# An antibody Fv against a polymerase nucleotidyl transferase domain

Target, a bacterial polymerase nucleotidyl transferase domain-containing protein: MPAIESIVAALHPQKIILFGSYACGNPTPDSDVDLLIIMETTDPPTERFMKVARLLRPRLFPVDIVVYTPQEIEEALKHNNAFIREICTRGITLYERS

Starting Fv, heavy chain (HC) and light chain (LC): VH: QVQLKESGPGLVAPSQSLSITCTVSGFRRSSRLINWVRQPPGKGLEWLGMILRGGNTSYNSALKSRLSISKDNSKSQVFLKMNSLHTDDTARYYCARQTTLPLAYWGQGTTLTVSS VL: DIQMTQSPASLSASVGETVTITCRASGNIDDDLAWYQQKQGKSPQLLVYYADNLLDGVPSRFSGSGSGTQYSLKINSLQPEDFGSYYCQHTRLYPQTFGGGTKLEIK

Numbering runs sequentially along each chain. The target site combines an acidic patch (Asp32, Asp34, Asp64), a basic patch (Arg54, Arg57) and hydrophobic surface around Phe49, Pro62 and Phe83. All structures and outcomes here come from computational predictions of the interface, not from measurements. Each mutant is compared with the baseline, the best design up to that point.

## The loops around the site

What does LC Tyr50→Gly + LC Tyr94→Phe do?

Predicted affinity holds steady. Gly50 gives up the tyrosine's hydrogen bond and packing with target Arg57, while LC Asp31 gains a backbone hydrogen bond to that arginine, perhaps compensating. Phe94 still rests on target Thr46 and Met50, so those contacts do not need the hydroxyl.

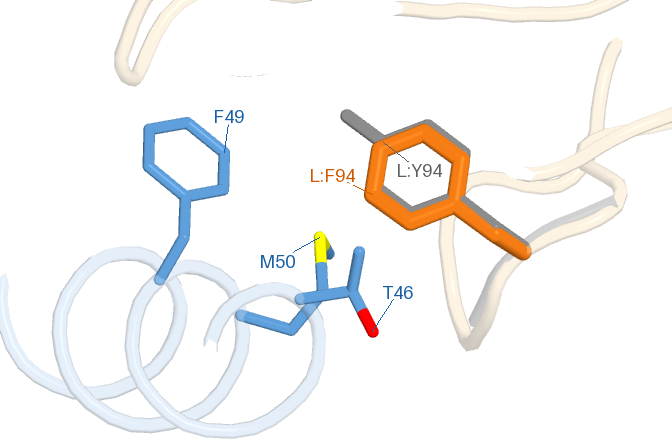
LC Tyr94→Phe beside target Thr46, Phe49 and Met50, with the old side chain gray, the new one orange and the target blue. Dashes in these pictures mark polar contacts in a single prediction; a bond that most other predictions lack is treated as absent in the text.

How does HC Arg32→Lys + HC Arg53→Phe fare?

Predicted binding is about the same. Arg32 in CDR-H1 forms salt bridges with target Asp34 and Asp64, whereas Lys32 makes no lasting contact. In CDR-H2, Phe53 keeps the arginine's packing on target Phe83 but loses Phe19. The Arg32 bridges appear dispensable.

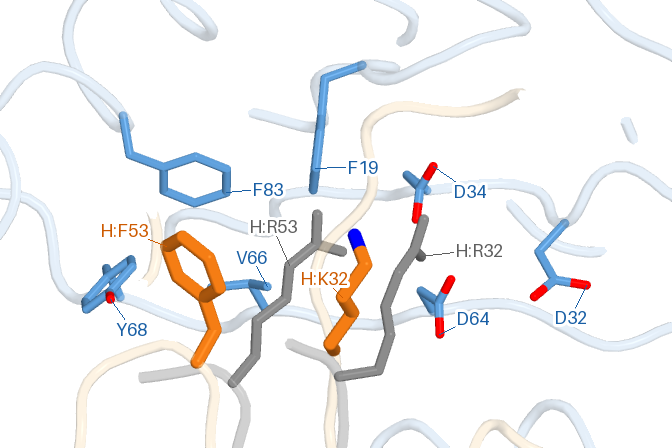
HC Arg32→Lys + HC Arg53→Phe near target Asp34, Asp64, Phe19 and Phe83.

What follows from HC Leu52→Ser?

Predicted affinity falls. Leu52 in CDR-H2 lies against target Pro45 and Thr46, and the mutant cannot be placed reliably on the target. A small, polar serine probably fails to cover this helical surface as leucine does.

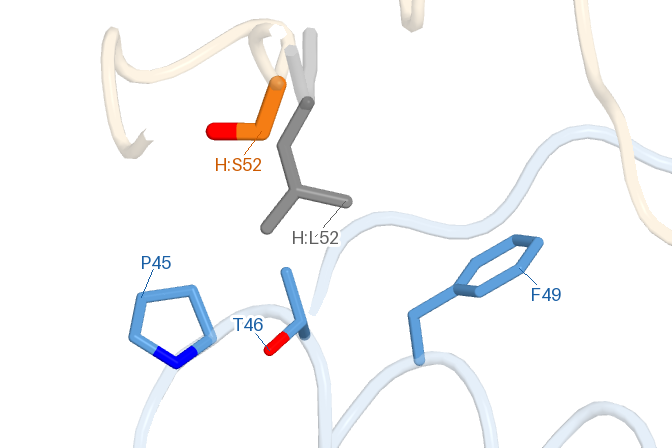
HC Leu52→Ser with target Pro45, Thr46 and Phe49.

Does HC Asn56→Pro + LC Asp30→Asn change anything?

Predicted affinity hardly moves. Pro56 touches target Pro45 as the asparagine does, and LC Asn30 keeps the backbone hydrogen bond to target Arg57, which needs no side-chain charge. HC Arg53 also gains a salt bridge to target Asp64 and packing on Val66.

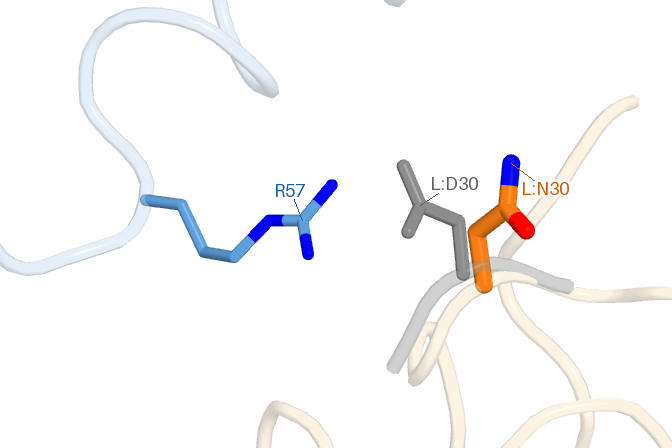
LC Asp30→Asn next to target Arg57.

What about HC Thr100→His + LC Tyr94→Leu?

This mutant is a poorer predicted binder, and its pose is uncertain. Thr100 in CDR-H3 hydrogen-bonds to the backbone of target Val63 and nestles among Ala53, Leu56, Pro58 and Ile65. Histidine may be too large there, although replacing the LC ring over target Thr46 and Met50 could also contribute.

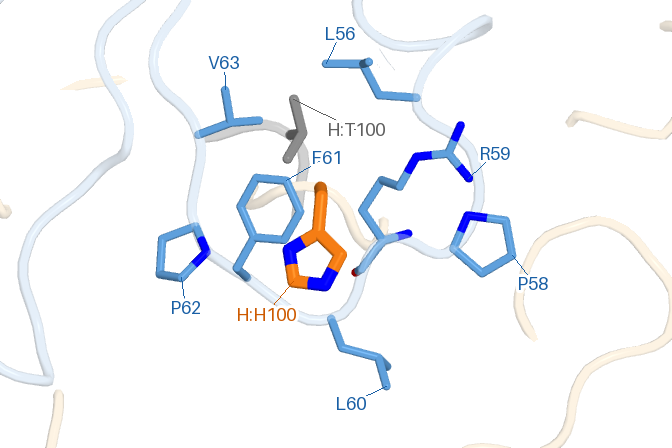
HC Thr100→His near target Leu56, Pro58, Pro62 and Val63.

## The charged patches and their edges

How does HC Arg29→Gly + HC Arg32→Lys compare?

The two designs are roughly level in predicted affinity. Neither arginine nor glycine at HC position 29 contacts the target consistently. This time Lys32 bridges to target Asp32, Asp34 and Asp64, and HC Arg53 also reaches Asp64, yet the extra charge pairs bring no evident benefit.

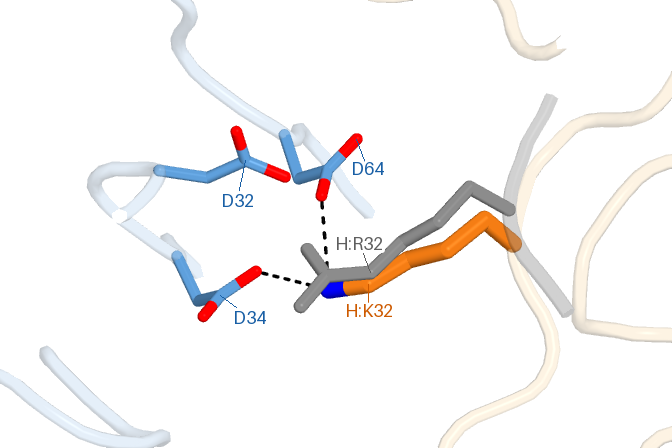
HC Arg32→Lys facing target Asp32, Asp34 and Asp64.

What is the effect of HC Asn56→Val + LC Arg92→Asp?

The pair is predicted to impair binding, and no dependable pose emerges. LC Arg92 sits near target Arg54 and Arg57, so an acid might seem a natural fit. But the arginine also packs against Arg54, beside a backbone hydrogen bond, and short aspartate may not reproduce that. Valine's effect near target Pro45 cannot be separated out.

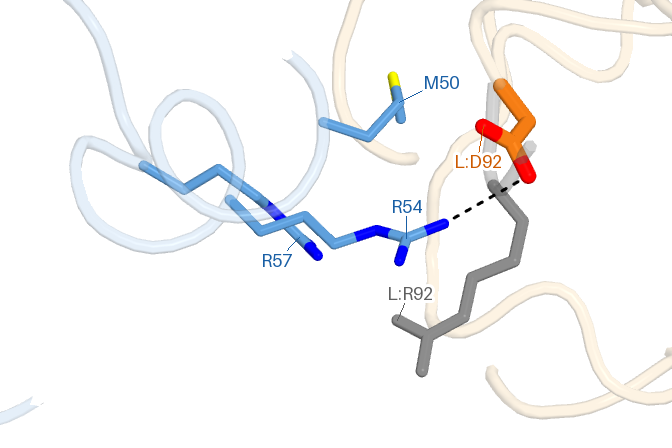
LC Arg92→Asp with target Met50, Arg54 and Arg57.

And HC Asn56→Asp alone?

Predicted binding is essentially unchanged. Aspartate, nearly the same shape as asparagine, keeps the contact with target Pro45, and LC Tyr50 picks up Pro58. This spot seems to tolerate a negative charge.

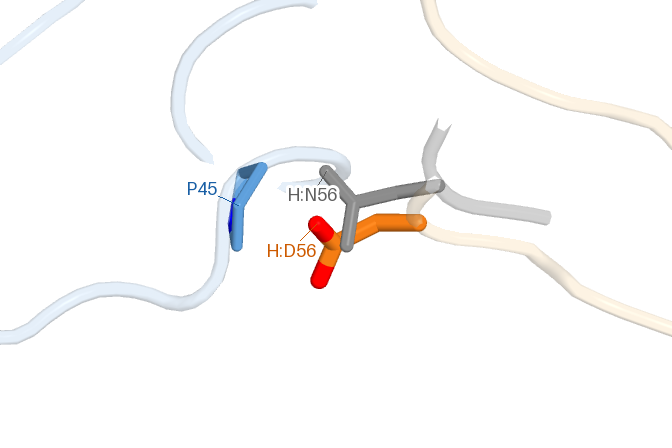
HC Asn56→Asp beside target Pro45.

What happens with HC Asn56→Ala + HC Arg97→Asn?

Predicted affinity stays about where it is. Even alanine reaches target Pro45. Asn97, at the base of CDR-H3, loses the arginine's salt bridges to target Asp32 and Asp64, but HC Arg53 gains one to Asp64 and packs on Val66, possibly making up the difference.

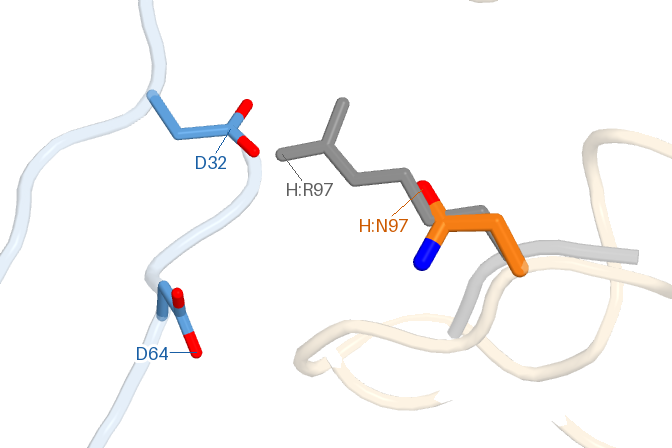
HC Arg97→Asn near target Asp32 and Asp64.

How does HC Arg97→Leu + LC Asp32→Arg turn out?

Predicted affinity falls sharply, leaving no trustworthy pose. Leucine cannot pair with the target's aspartates, and the LC swap replaces a salt-bridge partner of target Arg57 with a like charge. Since the Asn97 mutant copes without its bridges, repulsion is a plausible cause, though neither swap is tested alone.

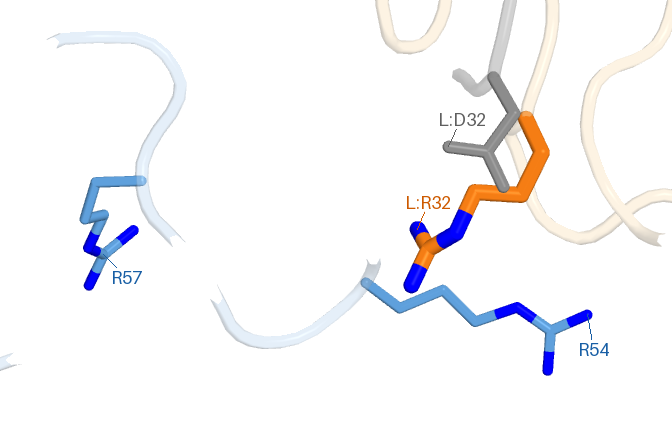
LC Asp32→Arg facing target Arg54 and Arg57.

What does HC Arg32→Gln do by itself?

It has little effect on predicted binding. Neutral glutamine gives up the bridges to target Asp34 and Asp64 and only brushes the latter. This single swap suggests that the charge here adds little overall.

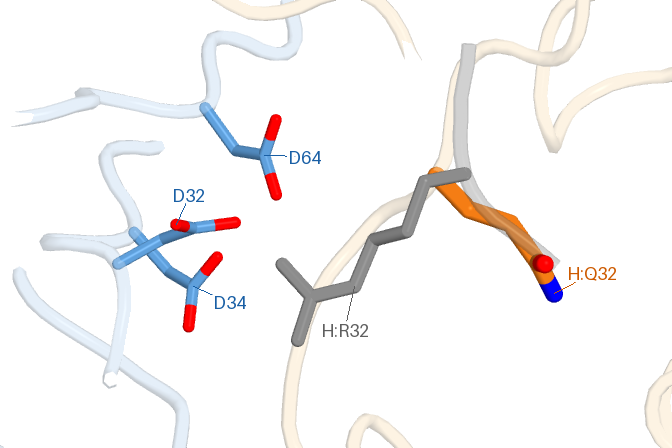
HC Arg32→Gln with target Asp32, Asp34 and Asp64.

## The heavy-chain loops and their neighbors

What comes of HC Met50→Glu + LC Asn53→Gly?

The mutant is a far poorer predicted binder, with no well-defined placement. HC Met50 packs against target Thr46, and LC Asn53 against target Arg59. Burying a charge in place of methionine could be costly, as could removing the asparagine's side chain, and the pair does not reveal which matters.

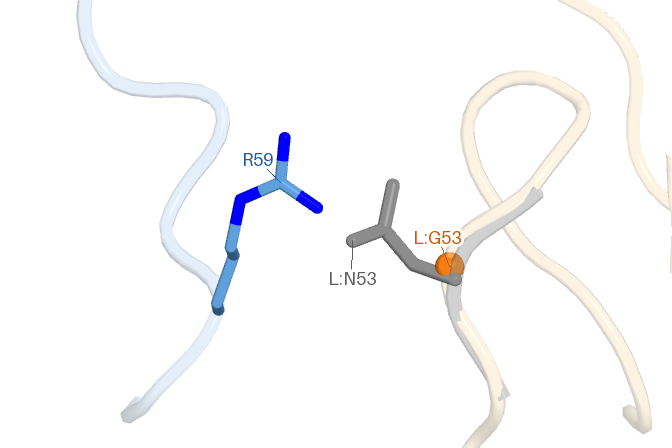
LC Asn53→Gly near target Arg59, with the mutant overlaid on the baseline's pose.

How about HC Gly54→Thr + HC Thr100→Ser?

Predicted affinity rises, and this mutant becomes the baseline. Gly54 only grazes target Tyr68, whereas Thr54 packs on Val66, as HC Arg53 now does too. Ser100 touches target Val63 and its surroundings more lightly than threonine does. Added CDR-H2 packing may explain the gain, but neither swap is isolated.

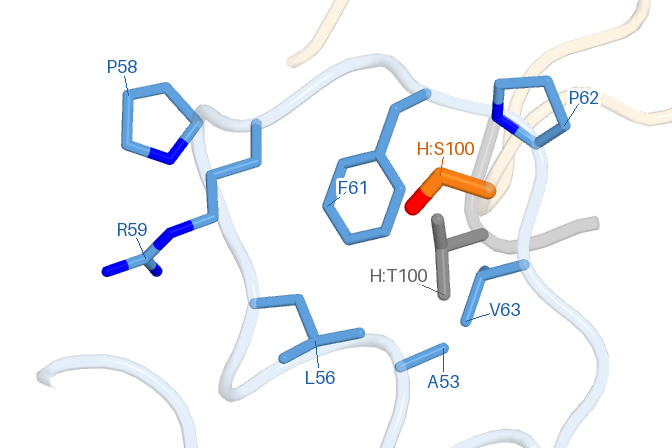
HC Thr100→Ser among target Ala53, Leu56, Pro58 and Val63.

What does HC Gln98→Met + HC Ser100→Tyr bring?

It is predicted to impair binding. Met98 packs on target Met50, where glutamine only skims Phe49, and Tyr100 settles on target Pro62 instead of lying near Val63. HC Phe27 and Arg28 gain contacts, but HC Leu52 loses target Phe49. As with histidine, a ring at position 100 may be too bulky, though both mutants carry a second swap.

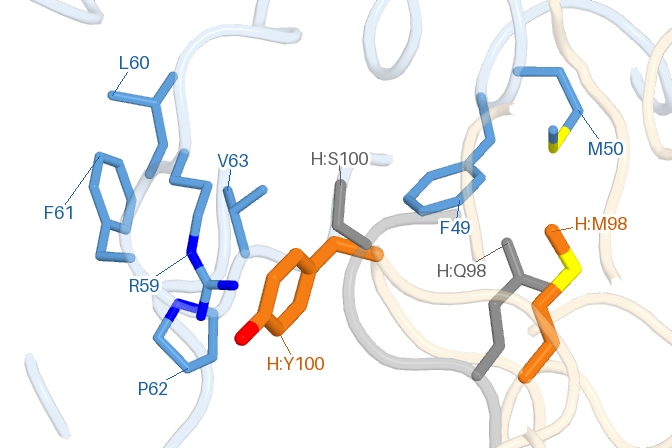
HC Gln98→Met + HC Ser100→Tyr with target Phe49, Met50, Pro62 and Val63.

Where does HC Arg29→Phe + HC Tyr105→Trp lead?

This is a better predicted binder, and both swaps carry forward into a new baseline. Arg29, by now bridging to target Asp34, gives way to a ring that packs on target Phe19, Gly20, Phe83 and Glu86. Trp105 reaches target Pro62, where tyrosine has no stable contact. Either or both may help by burying nonpolar surface.

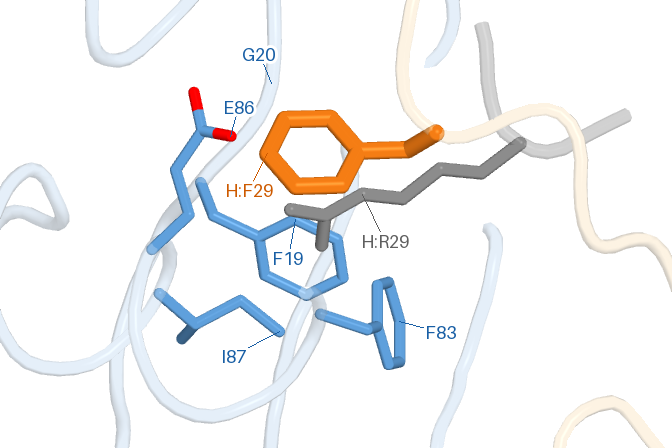
HC Arg29→Phe near target Phe19, Gly20, Phe83 and Glu86, with the previous binder overlaid on the new pose.

What is the result of HC Thr99→Asn?

Predicted affinity falls steeply. Thr99 packs on target Pro62, while Asn99 instead hydrogen-bonds to target Asp32 and lies against Asp64. HC Leu101 and Trp105 lose Pro62 as well. One new hydrogen bond seems a poor trade for this CDR-H3 cluster.

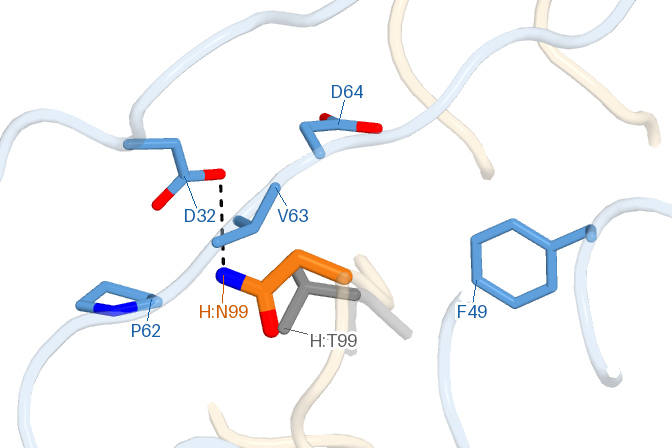
HC Thr99→Asn with target Asp32, Pro62 and Asp64.

How does HC Arg28→Asp + HC Arg97→Tyr perform?

It is predicted to impair binding severely. Asp28 loses the arginine's salt bridge to target Glu86, and Tyr97 exchanges two bridges for a hydrogen bond and packing with target Asp32. HC Arg53 also loses its bridge to target Asp34, and other packing shifts. Removing two positive charges and adding a negative one probably suits this acidic region badly.

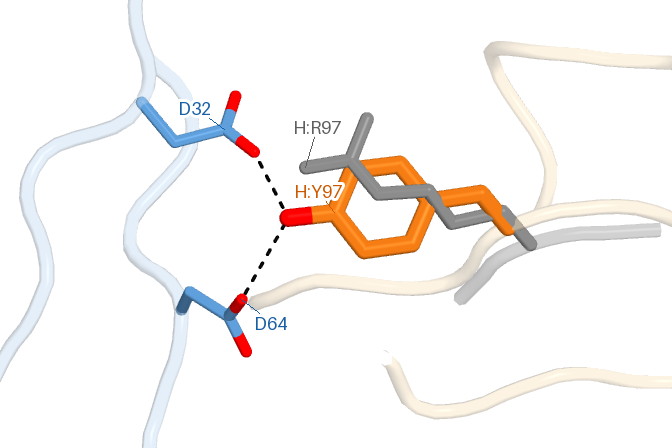
HC Arg97→Tyr beside target Asp32 and Asp64.

What does HC Arg32→Pro do?

The swap is predicted to improve binding and is kept. Proline loses the bridges to target Asp34 and Asp64 and makes no persistent contact, but HC Phe29 gains target Ala82 and HC Arg53 gains target Phe83. Glutamine gave no benefit in the earlier baseline, so proline may help by shaping CDR-H1 rather than simply by removing charge.

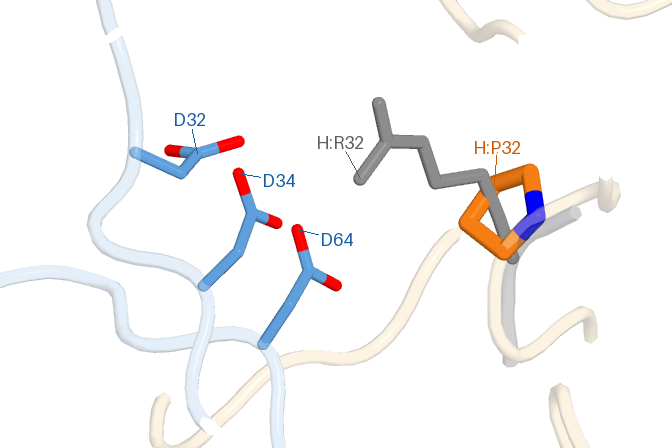
HC Arg32→Pro near target Asp32, Asp34 and Asp64.

## The whole interface

The best design carries HC Arg29→Phe + Arg32→Pro + Gly54→Thr + Thr100→Ser + Tyr105→Trp, with the LC unchanged. It is a far better predicted binder than the starting Fv, and its interface is modelled with confidence.

Final sequence: VH: QVQLKESGPGLVAPSQSLSITCTVSGFRFSSPLINWVRQPPGKGLEWLGMILRTGNTSYNSALKSRLSISKDNSKSQVFLKMNSLHTDDTARYYCARQTSLPLAWWGQGTTLTVSS VL: DIQMTQSPASLSASVGETVTITCRASGNIDDDLAWYQQKQGKSPQLLVYYADNLLDGVPSRFSGSGSGTQYSLKINSLQPEDFGSYYCQHTRLYPQTFGGGTKLEIK

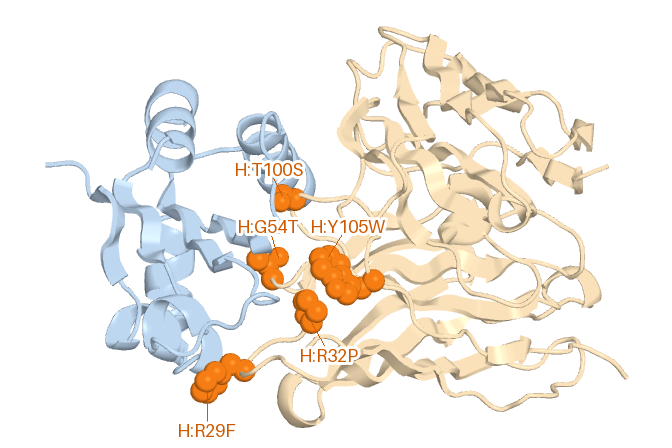
The final complex, with the target pale blue, the binder pale orange and the changed side chains as orange spheres.

The predictions favor covering the target's hydrophobic surfaces: HC Leu52 over Pro45, Thr46 and Phe49, HC Phe29 over Phe83, and HC Thr99, Leu101 and Trp105 around Pro62. They also favor a small hydroxyl-bearing residue at HC 100, hydrogen-bonded to the backbone of target Val63, and threonine at HC 54, which ends up against target Tyr68.

Charge appears to matter selectively. HC Arg53 and Arg97 serve the target's aspartates and LC Asp32 serves its arginines, while HC 32 does best as proline and HC 56 accepts several small residues.

The clearest things to avoid are serine at HC 52 and asparagine at HC 99. On the weaker evidence of paired swaps, the predictions also disfavor rings at HC 100, leucine or tyrosine at HC 97, acids at HC 28, HC 50 or LC 92, and a positive charge at LC 32.